# Helical minibinders against an alphaproteobacterial PAS domain

A glycine in one of the target's helices leaves a shallow hollow beside an arginine and a tyrosine. This hollow marks one end of the site on the target, a PAS domain-containing protein from Alphaproteobacteria. The binder is a 68-residue minibinder. All structures and outcomes here are model predictions, not experimental results.

Target sequence: MNKPMGSTVTIKSTFLEAGNNLPPFHREVLDYWQNLRGDRTVPALSQVDLAALNPETVRFMNITDITPAPLASVYRFWGSGLTEAFGADYTGRSPIEVPPKAIGLSARGGCGRLTYEMAPHCEVKQFETLAGYRGRAVVLRLPCSNDGITVANGLGVFKFEHVNPDAGLTAFFDEVFGPLDATSSITG

Starting binder: NELIDSLKEIITLIKALIQAIKELAEQLKSPKSSKFDKHEAKENVVEFYKELKRKIKEFIEKVKEALK

Co-folded model of the target and the binder:
């Protein structure tokens, strides 16, 4: 039981369609996923070879086994960068178990969205601690299926930024992620 | 202090619950919200409420231990 982002965190999420104007970090994985699926709706997890991706990117990825309706999920792979960020290795655990409650619900909701949409999506999480520290995480989620009808897995790709009182990091956030308003102004 | 930390968790959960209720209200009145969005907003309210109840119960038990 660990508290990597502070014990008192609130989160506001905005969901965006995943597209070619994502930051380069996420676009590498989206392009890989697109190549694997070819002309199918989604690829199978068996096609995914993490060794084909940038190792630093893989550190911030997870793979989740998903059973839709009723939604159930378990982490199959949990990158070492996520261990650093969340304070523990959640391999073999359910997304709802990741503390604090706001984080766990957000993670479960992402899995549910994959099953509902059967399409990539991008979630921008804005978090704030009780002490007023603010940060942002951008999560790209990509579905995988064995039959092209039912989602069986999800790939998650995280990019974190912790914002100190130092105002310089706000410009960095905007440069890396672009304007993250819902109005398709993402330029990276 | 363990009691103070527990209170901070409860305060955060109250804030999260209020935010989830506001989000649910917004999803219910928005013509653009999908059935999935409405379902998730409702589930979030329920889950924050359950967690708040659990943490309040834990706080009460910690107070009882401290008064031993």
């Amino acid at each position: 039981m660990n508290k990597p982002m502070g014990s008192t965190v609130t989160i506001k999420s905005t969901f965006l369609e995943a597209g070619n104007n994502l930051p380069p970090f996420h676009r590498e994985v989206l392009d890989y996923w697109q190549n694997l699926r070819g002309d199918r709706t989604v690829p199978a997890l068996s096609q995914v070879d993490l060794a084909a991706l940038n190792p630093e990117t893989v550190r911030f990825m997870n793979i989740t086994d998903i059973t839709p309706a009723p939604l159930a999920s378990v982490y199959r792979f949990w990158g070492s960068g996520l261990t650093e960020a969340f304070g523990a290795d959640y391999t073999g655990r359910s997304p709802i178990e990741v503390p604090p409650k706001a984080i766990g619900l957000s993670a479960r909701g992402g899995c549910g969205r994959l099953t509902y949409e059967m399409a990539p999506h991008c979630e921008v999480k804005q978090f704030e601690t009780l002490a007023g520290y603010r940060g942002r995480a951008v999560v790209l989620r990509l579905p995988c299926s064995n039959d092209g009808i039912t989602v069986a897995n999800g790939l998650g790709v995280f990019k974190f930024e912790h914002v100190n009182p130092d105002a310089g990091l706000t410009a960095f956030f905007d440069e890396v992620f672009g304007p993250l308003d819902a109005t398709s102004s993402i330029t990276g | 202090n363990e009691l103070i930390d527990s209170l901070k968790e409860i305060i955060t959960l109250i804030k999260a619950l209020i935010q989830a209720i506001k989000e649910l209200a917004e999803q219910l009145k928005s013509p653009k919200s999908s059935k999935f969005d409405k379902h998730e907003a409702k589930e979030n309210v329920v889950e924050f409420y359950k967690e708040l109840k659990r943490k309040i119960k834990e706080f009460i038990e910690k107070v009882k231990e401290a008064l031993k």

The binder's second helix lies along the target's helical face, from K101 to Y116, with binder F36 over the hollow at target G112. Its first helix meets the target's N-terminal loop and strand, around T8 to I11, and nearby L130. Mutations always refer to the binder, and each mutant is built on the current lead, initially the starting design.

## 1. K15I, K35P, E43S

Binder K15 grazes target L130, K35 grazes target Y116, and E43 forms a salt bridge with target R108. The bottom line is improved predicted binding, and all three mutations enter the current lead.

I15 packs against target T10, P35 still brushes Y116, and S43 hydrogen-bonds to R108. Binder E9 also gains contact with target S7. Isoleucine plausibly suits the threonine's methyl group, though no mutation can be credited alone.

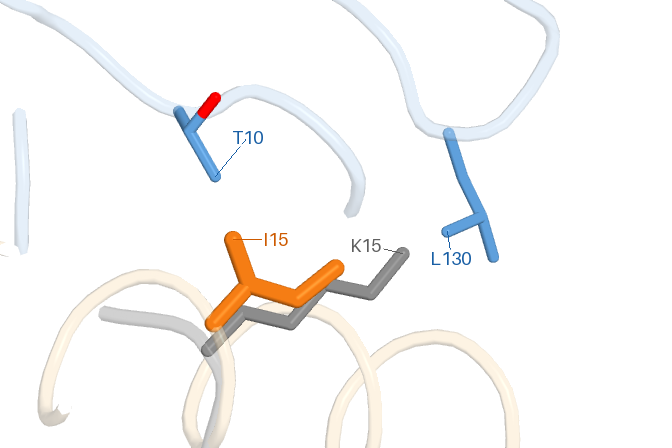
K15I near target T10 and L130, with the old side chain gray, the new one orange and target residues blue. Only one of the repeated predictions is pictured each time, with dashes for its possible hydrogen bonds; the text counts only contacts that most of the models share.

## 2. E9W, A16V, E47S

Binder E9 hydrogen-bonds to target S7, A16 skims target T10, and E47 rests on target L105. Were the binder to take these mutations, the predicted result would be a large loss of binding.

No reliable pose emerges. Serine may be too short to cover L105, and it removes an acid from a basic surface.

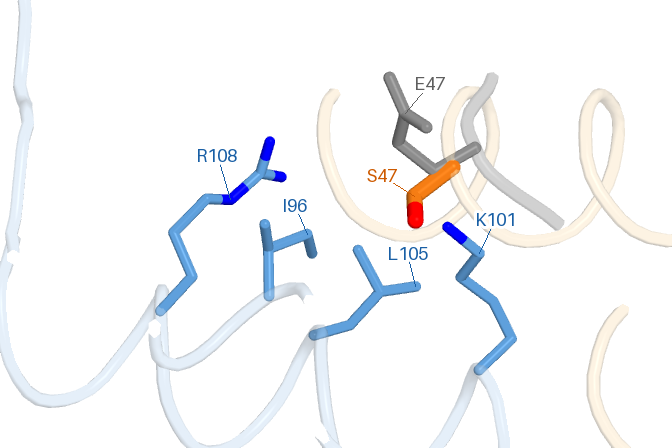
E47S overlaid on the earlier pose, with target I96, K101, L105 and R108.

## 3. A16L, S34Y, F36Q, E47N

Binder A16 lies near target T10, loop residue S34 on Y116, F36 on G112, R113 and Y116, and E47 on L105. Binding is expected to fall far below the current lead's.

The binder docks differently. L16 meets target L71 and Y116, Q36 moves to target V9 and I11, N47 brushes target F15 and Y116, and Y34 has no steady partner. Losing the ring at 36 may release the original arrangement.

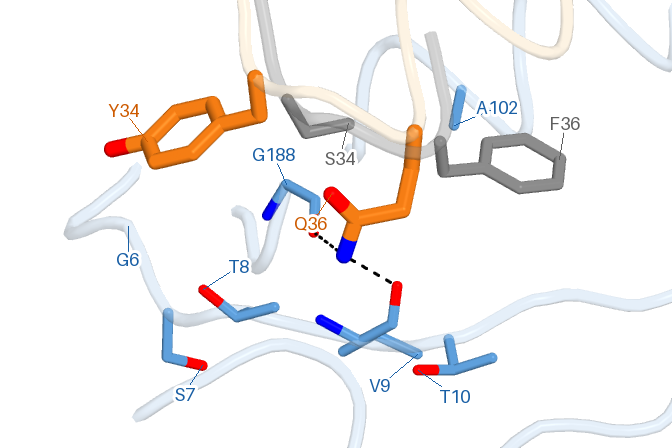
F36Q and S34Y, with the old binder overlaid on the new pose, near target S7, T8, V9, T10 and A102.

## 4. F36Y, D37E, E47S, F48T

Binder F36 covers the hollow, D37 pairs with target R113, E47 touches target L105, and F48 packs on target K101, A102 and L105. The likely effect is much weaker binding.

The model cannot place this mutant with confidence. Both nonpolar contacts of the second helix become more polar, which could loosen it at two points.

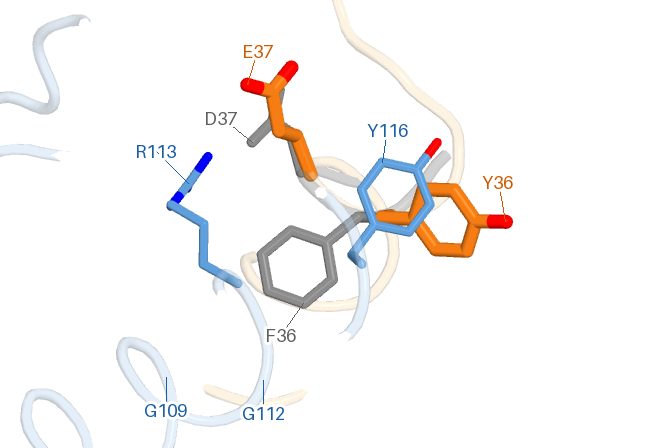
F36Y and D37E overlaid on the earlier pose, with target G109, G112, R113 and Y116.

## 5. F36Y, D37V, E51Y

Binder F36 sits over target G112, D37 bridges to R113, and E51 leans on K101. Predicted affinity is greatly diminished against the current lead.

The pose is uncertain. Two acids facing basic target residues become neutral, and tyrosine adds a hydroxyl that the hollow may not accommodate.

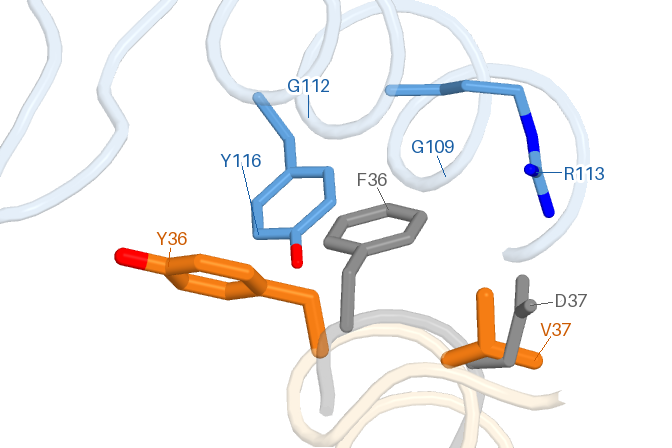
F36Y and D37V overlaid on the earlier pose, with target G112, R113 and Y116.

## 6. K8I, T12N, E47Q, E51K

Binder K8 packs on target L130, T12 on T8 and V9, E47 on L105, and E51 on K101. The bottom line is far poorer predicted binding.

No dependable complex is modelled. Charge offers one explanation, since E47Q removes an acid and E51K puts a lysine beside target K101.

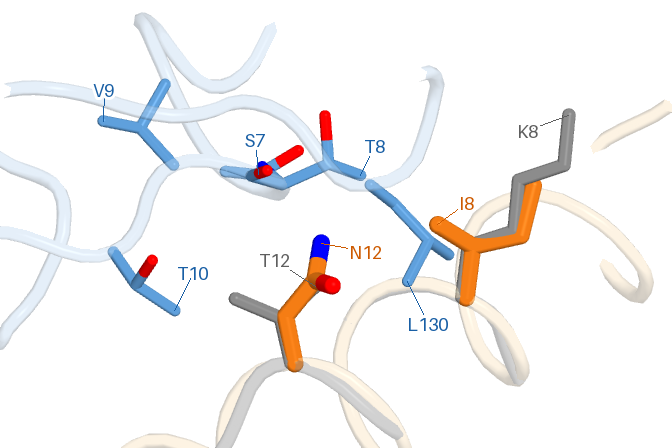
T12N and K8I overlaid on the earlier pose, with target T8, V9, T10 and L130.

## 7. L13M, I15L, E40G

Binder L13 grazes target K101, I15 packs on T10, and E40 grazes G109. Adopting these mutations would bring a large predicted loss of binding.

The docking becomes unreliable, which such modest contacts do not readily explain. Glycine at 40 may destabilize the second helix.

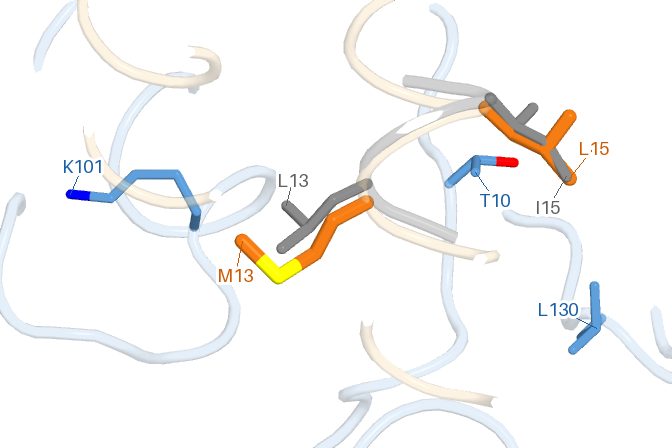
I15L and L13M overlaid on the earlier pose, with target T10, K101 and L130.

## 8. E40L, F48Q, E51G

Binder E40 just reaches target G109, F48 covers K101, A102 and L105, and E51 touches K101. Binding is expected to decrease sharply.

The model settles on no pose. Glutamine is probably a poor partner for the nonpolar patch at target A102 and L105, and two acids disappear as well.

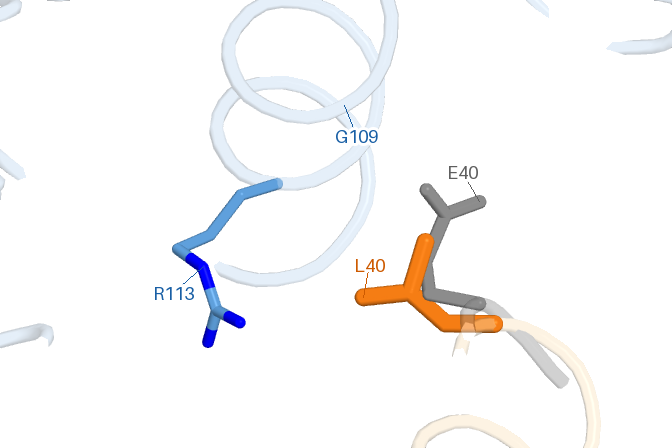
E40L overlaid on the earlier pose, with target G109 and R113.

## 9. F36Y, S43A, E47S

Binder F36 fills the hollow, S43 hydrogen-bonds to target R108, and E47 lies against target L105. Binding likely gets much weaker.

There is no trustworthy pose. Alanine cannot make the side-chain hydrogen bond, while F36Y and E47S both recur from earlier losses, so the blame cannot be divided.

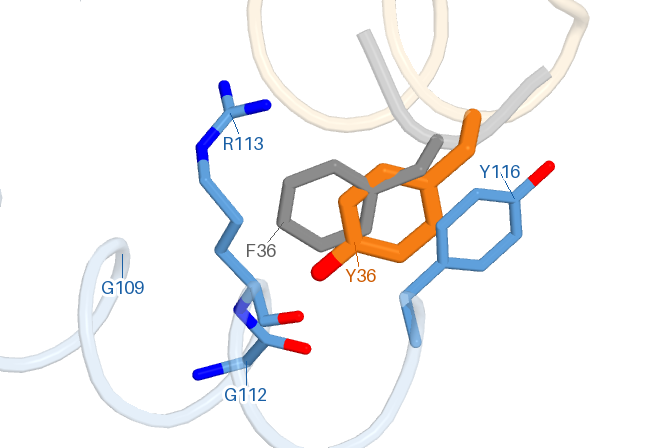
F36Y overlaid on the earlier pose, with target G109, G112, R113 and Y116.

## 10. I15S, D37R, F48H

Binder I15 contacts target T10, D37 pairs with R113, and F48 lies across K101, A102 and L105. Modelled affinity falls far short of the current lead's.

Placement is again uncertain. Arginine at 37 would face target R113 with like charge, and the other mutations make nonpolar contacts polar.

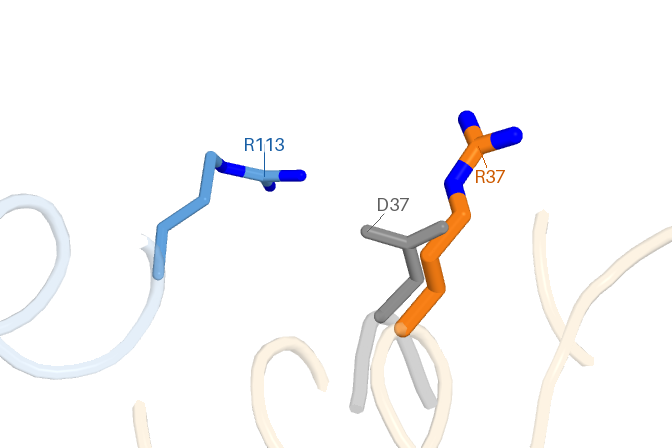
D37R overlaid on the earlier pose, with target R113.

## 11. T12S, Q19E, S43E

Binder T12 packs on target T8 and V9, Q19 brushes T10 and I11, and S43 bonds to R108. The bottom line is poorer predicted binding.

E43 restores the salt bridge with target R108, but S12 only skims target V9 and L130, and E19 has no stable contact. The bridge apparently does not offset looser packing along the strand.

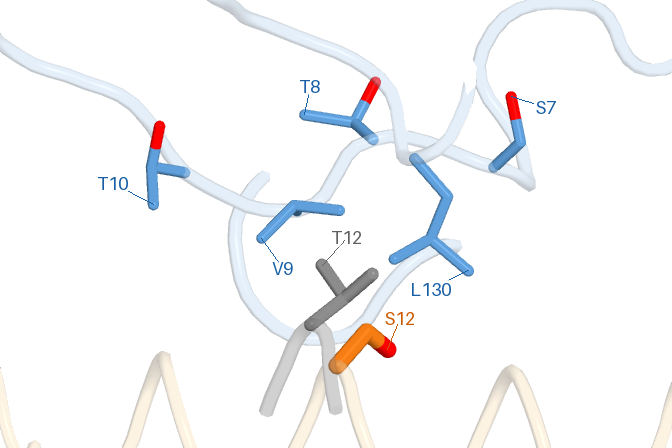
T12S beside target S7, T8, V9, T10 and L130.

## 12. T12N, F36Y, N44Y, F48L

Binder T12 meets target T8 and V9, F36 occupies the hollow, N44 grazes target L105 and R108, and F48 covers target K101, A102 and L105. With these mutations, the binder would be expected to lose much of its affinity.

No convincing pose appears. Tyrosine at 44 may crowd the target helix, but any of the four could contribute.

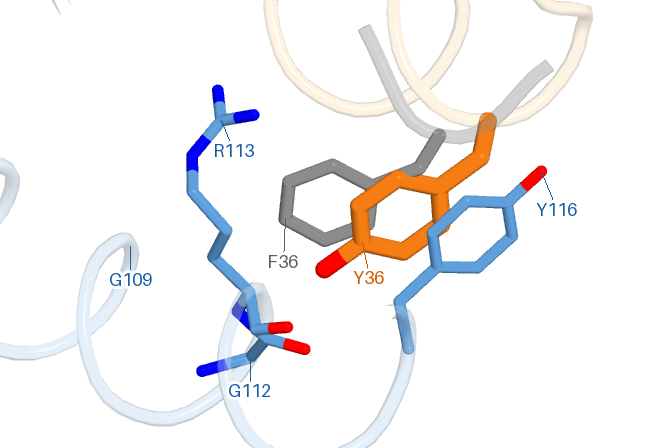
F36Y overlaid on the earlier pose, with target G112, R113 and Y116.

## 13. A16D, S34T, F48L, K50E

Binder A16 skims target T10, S34 rests on Y116, and F48 on K101, A102 and L105, while K50 has no steady partner. Binding is expected to increase, and all four mutations join the current lead.

D16 packs on target T10 and A102 and hydrogen-bonds to the backbone of target I11. T34 and L48 keep their predecessors' contacts, and E50 stays free. Binder T12 gains target T10, Q19 gains K12, and E47 bridges to R108.

The short aspartate plausibly fastens the first helix to the strand, while K50E may complement the site's positive charge. Neither is isolated. Leucine is tolerated at 48 here, suggesting that F48L alone does not explain mutant 12.

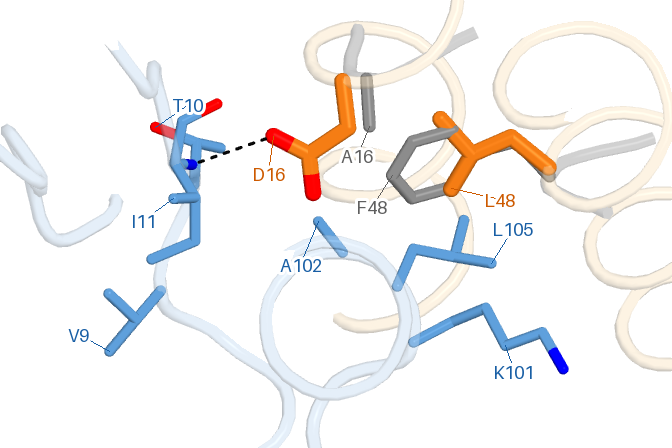
F48L and A16D with target V9, T10, I11, K101, A102 and L105.

## 14. K8F, E9Y, D16Y, L48F

Binder K8 touches target T8 and L130, E9 touches S7, D16 bonds to the I11 backbone, and L48 packs on K101, A102 and L105. The likely effect is far weaker binding.

The model finds no secure pose. Phenylalanine fits at 48 in earlier leads, so the other new rings are more suspect, especially tyrosine in the space D16 occupies.

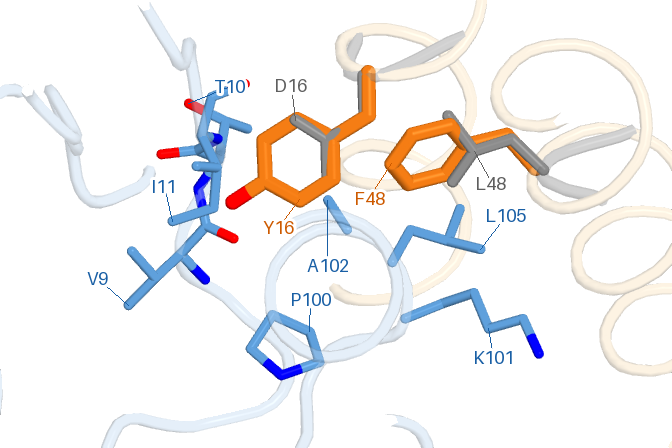
D16Y and L48F overlaid on the earlier pose, with target T10, I11, K101, A102 and L105.

## 15. E9Q, Q19L, F36E

Binder E9 packs on target S7, Q19 on K12, and F36 on G112, R113 and Y116. Computed affinity is greatly diminished.

The pose is unresolved. Although glutamate could pair with target R113, it probably cannot replace a flat ring over the glycine.

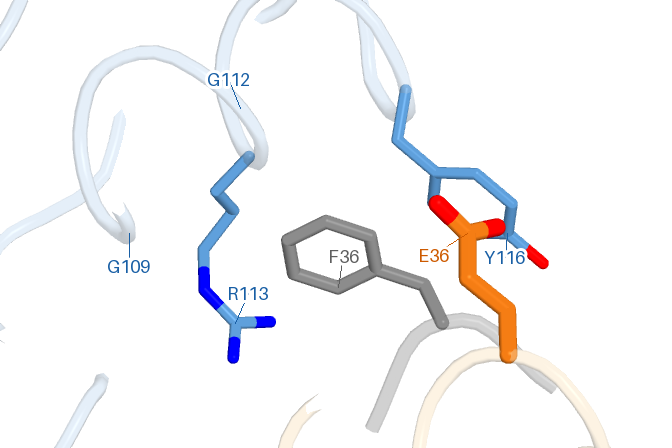
F36E overlaid on the earlier pose, with target G109, G112, R113 and Y116.

## 16. D16N, E23K, D37L

Binder D16 bonds to the target's I11 backbone, E23 has no regular contact, and D37 pairs with target R113. The bottom line is much poorer predicted binding.

N16 bonds to the backbone of target V9 and I11, and K23 to that of target S13. L37 only brushes target R113, which pairs with binder E40 instead. Binder Q19 loses target K12, and T34 loses Y116. The new hydrogen bonds apparently cannot offset these lost contacts and the removal of three acids.

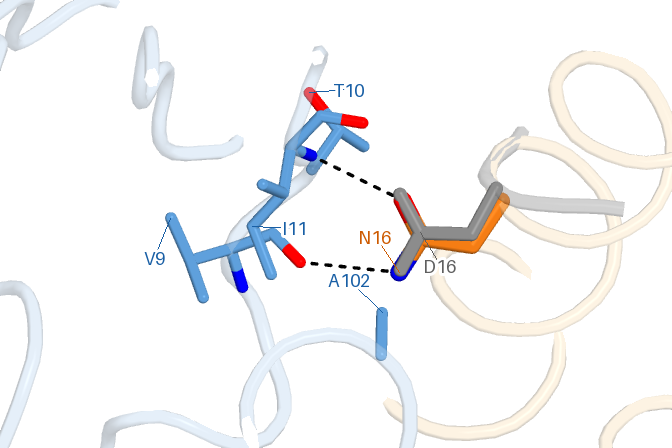
D16N with target V9, T10, I11 and A102.

## 17. D16E, Q19E, F36Y

Binder D16 sits against target T10, I11 and A102, Q19 against K12, and F36 in the hollow. Were the binder to take these, a large loss of binding would be expected.

The mutant cannot be docked reliably. Each change is conservative, so the extra length at 16 or the hydroxyl at 36 may disturb a close fit.

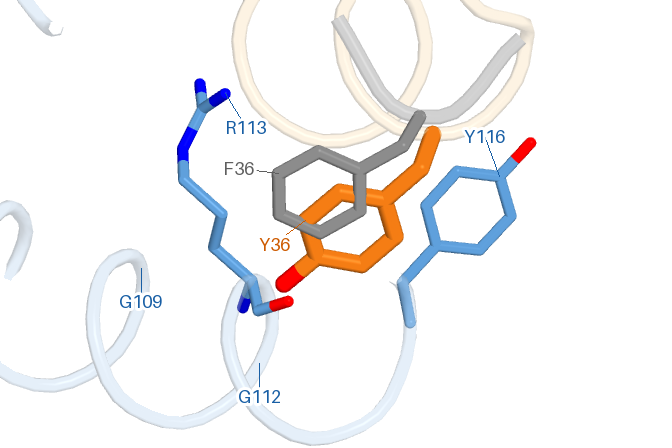
F36Y with target G109, G112, R113 and Y116.

## 18. K8Q, T12S, D16E

Binder K8 packs on target T8 and L130, T12 on T8, T10 and L130, and D16 on T10 and A102 while bonding to I11. Binding is expected to drop steeply.

Q8 merely grazes target T8, and S12 keeps only T8. E16 retains the packing but loses the backbone bond, probably because it is too long. Binder Q19 also loses target K12, E47 its salt bridge to K101, and L48 its contact with A102.

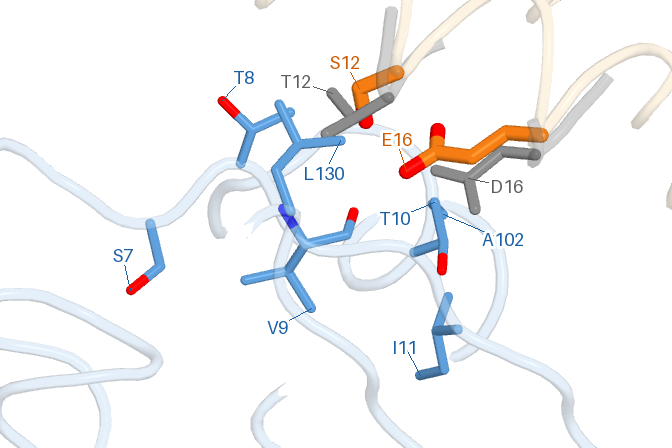
D16E and T12S with target T8, T10, I11, A102 and L130.

## What this target wants

The best design is mutant 13, which carries K15I, A16D, S34T, K35P, E43S, F48L and K50E. Its modelled interface is confident, and it is predicted to bind far better than the start.

Final binder: NELIDSLKEIITLIIDLIQAIKELAEQLKSPKSTPFDKHEAKSNVVELYEELKRKIKEFIEKVKEALK

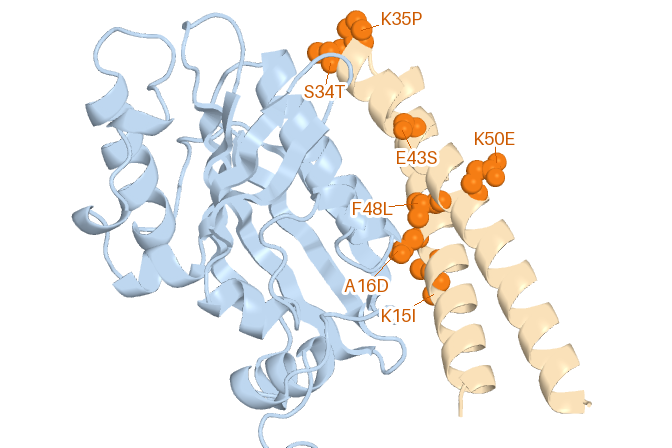
The final complex, with the target pale blue, the binder pale orange and side chains that differ from the start as orange spheres.

Because mutations always come in groups, the preferences at individual positions are inferences. On the second helix, the predictions favor phenylalanine at 36 over target G112, R113 and Y116, and a nonpolar residue at 48, leucine in the best design, against target A102 and L105. Every mutant replacing F36, even with tyrosine, fares far worse, as does every one with a polar residue at 48.

They also favor acids facing the basic target helix: binder D37 at R113, E47 at K101 and R108, and E51 beside K101. Serine suffices at 43. Binder R54 remains near target K101, a possible repulsion that is untested.

On the first helix, the predictions favor compact side chains along the target strand: threonine at 12, isoleucine at 15 and aspartate at 16 for the I11 backbone, flanked by binder K8 and Q19. They disfavor longer or bulkier residues at 16, glycine within the second helix, and positive charge at 37 or 51.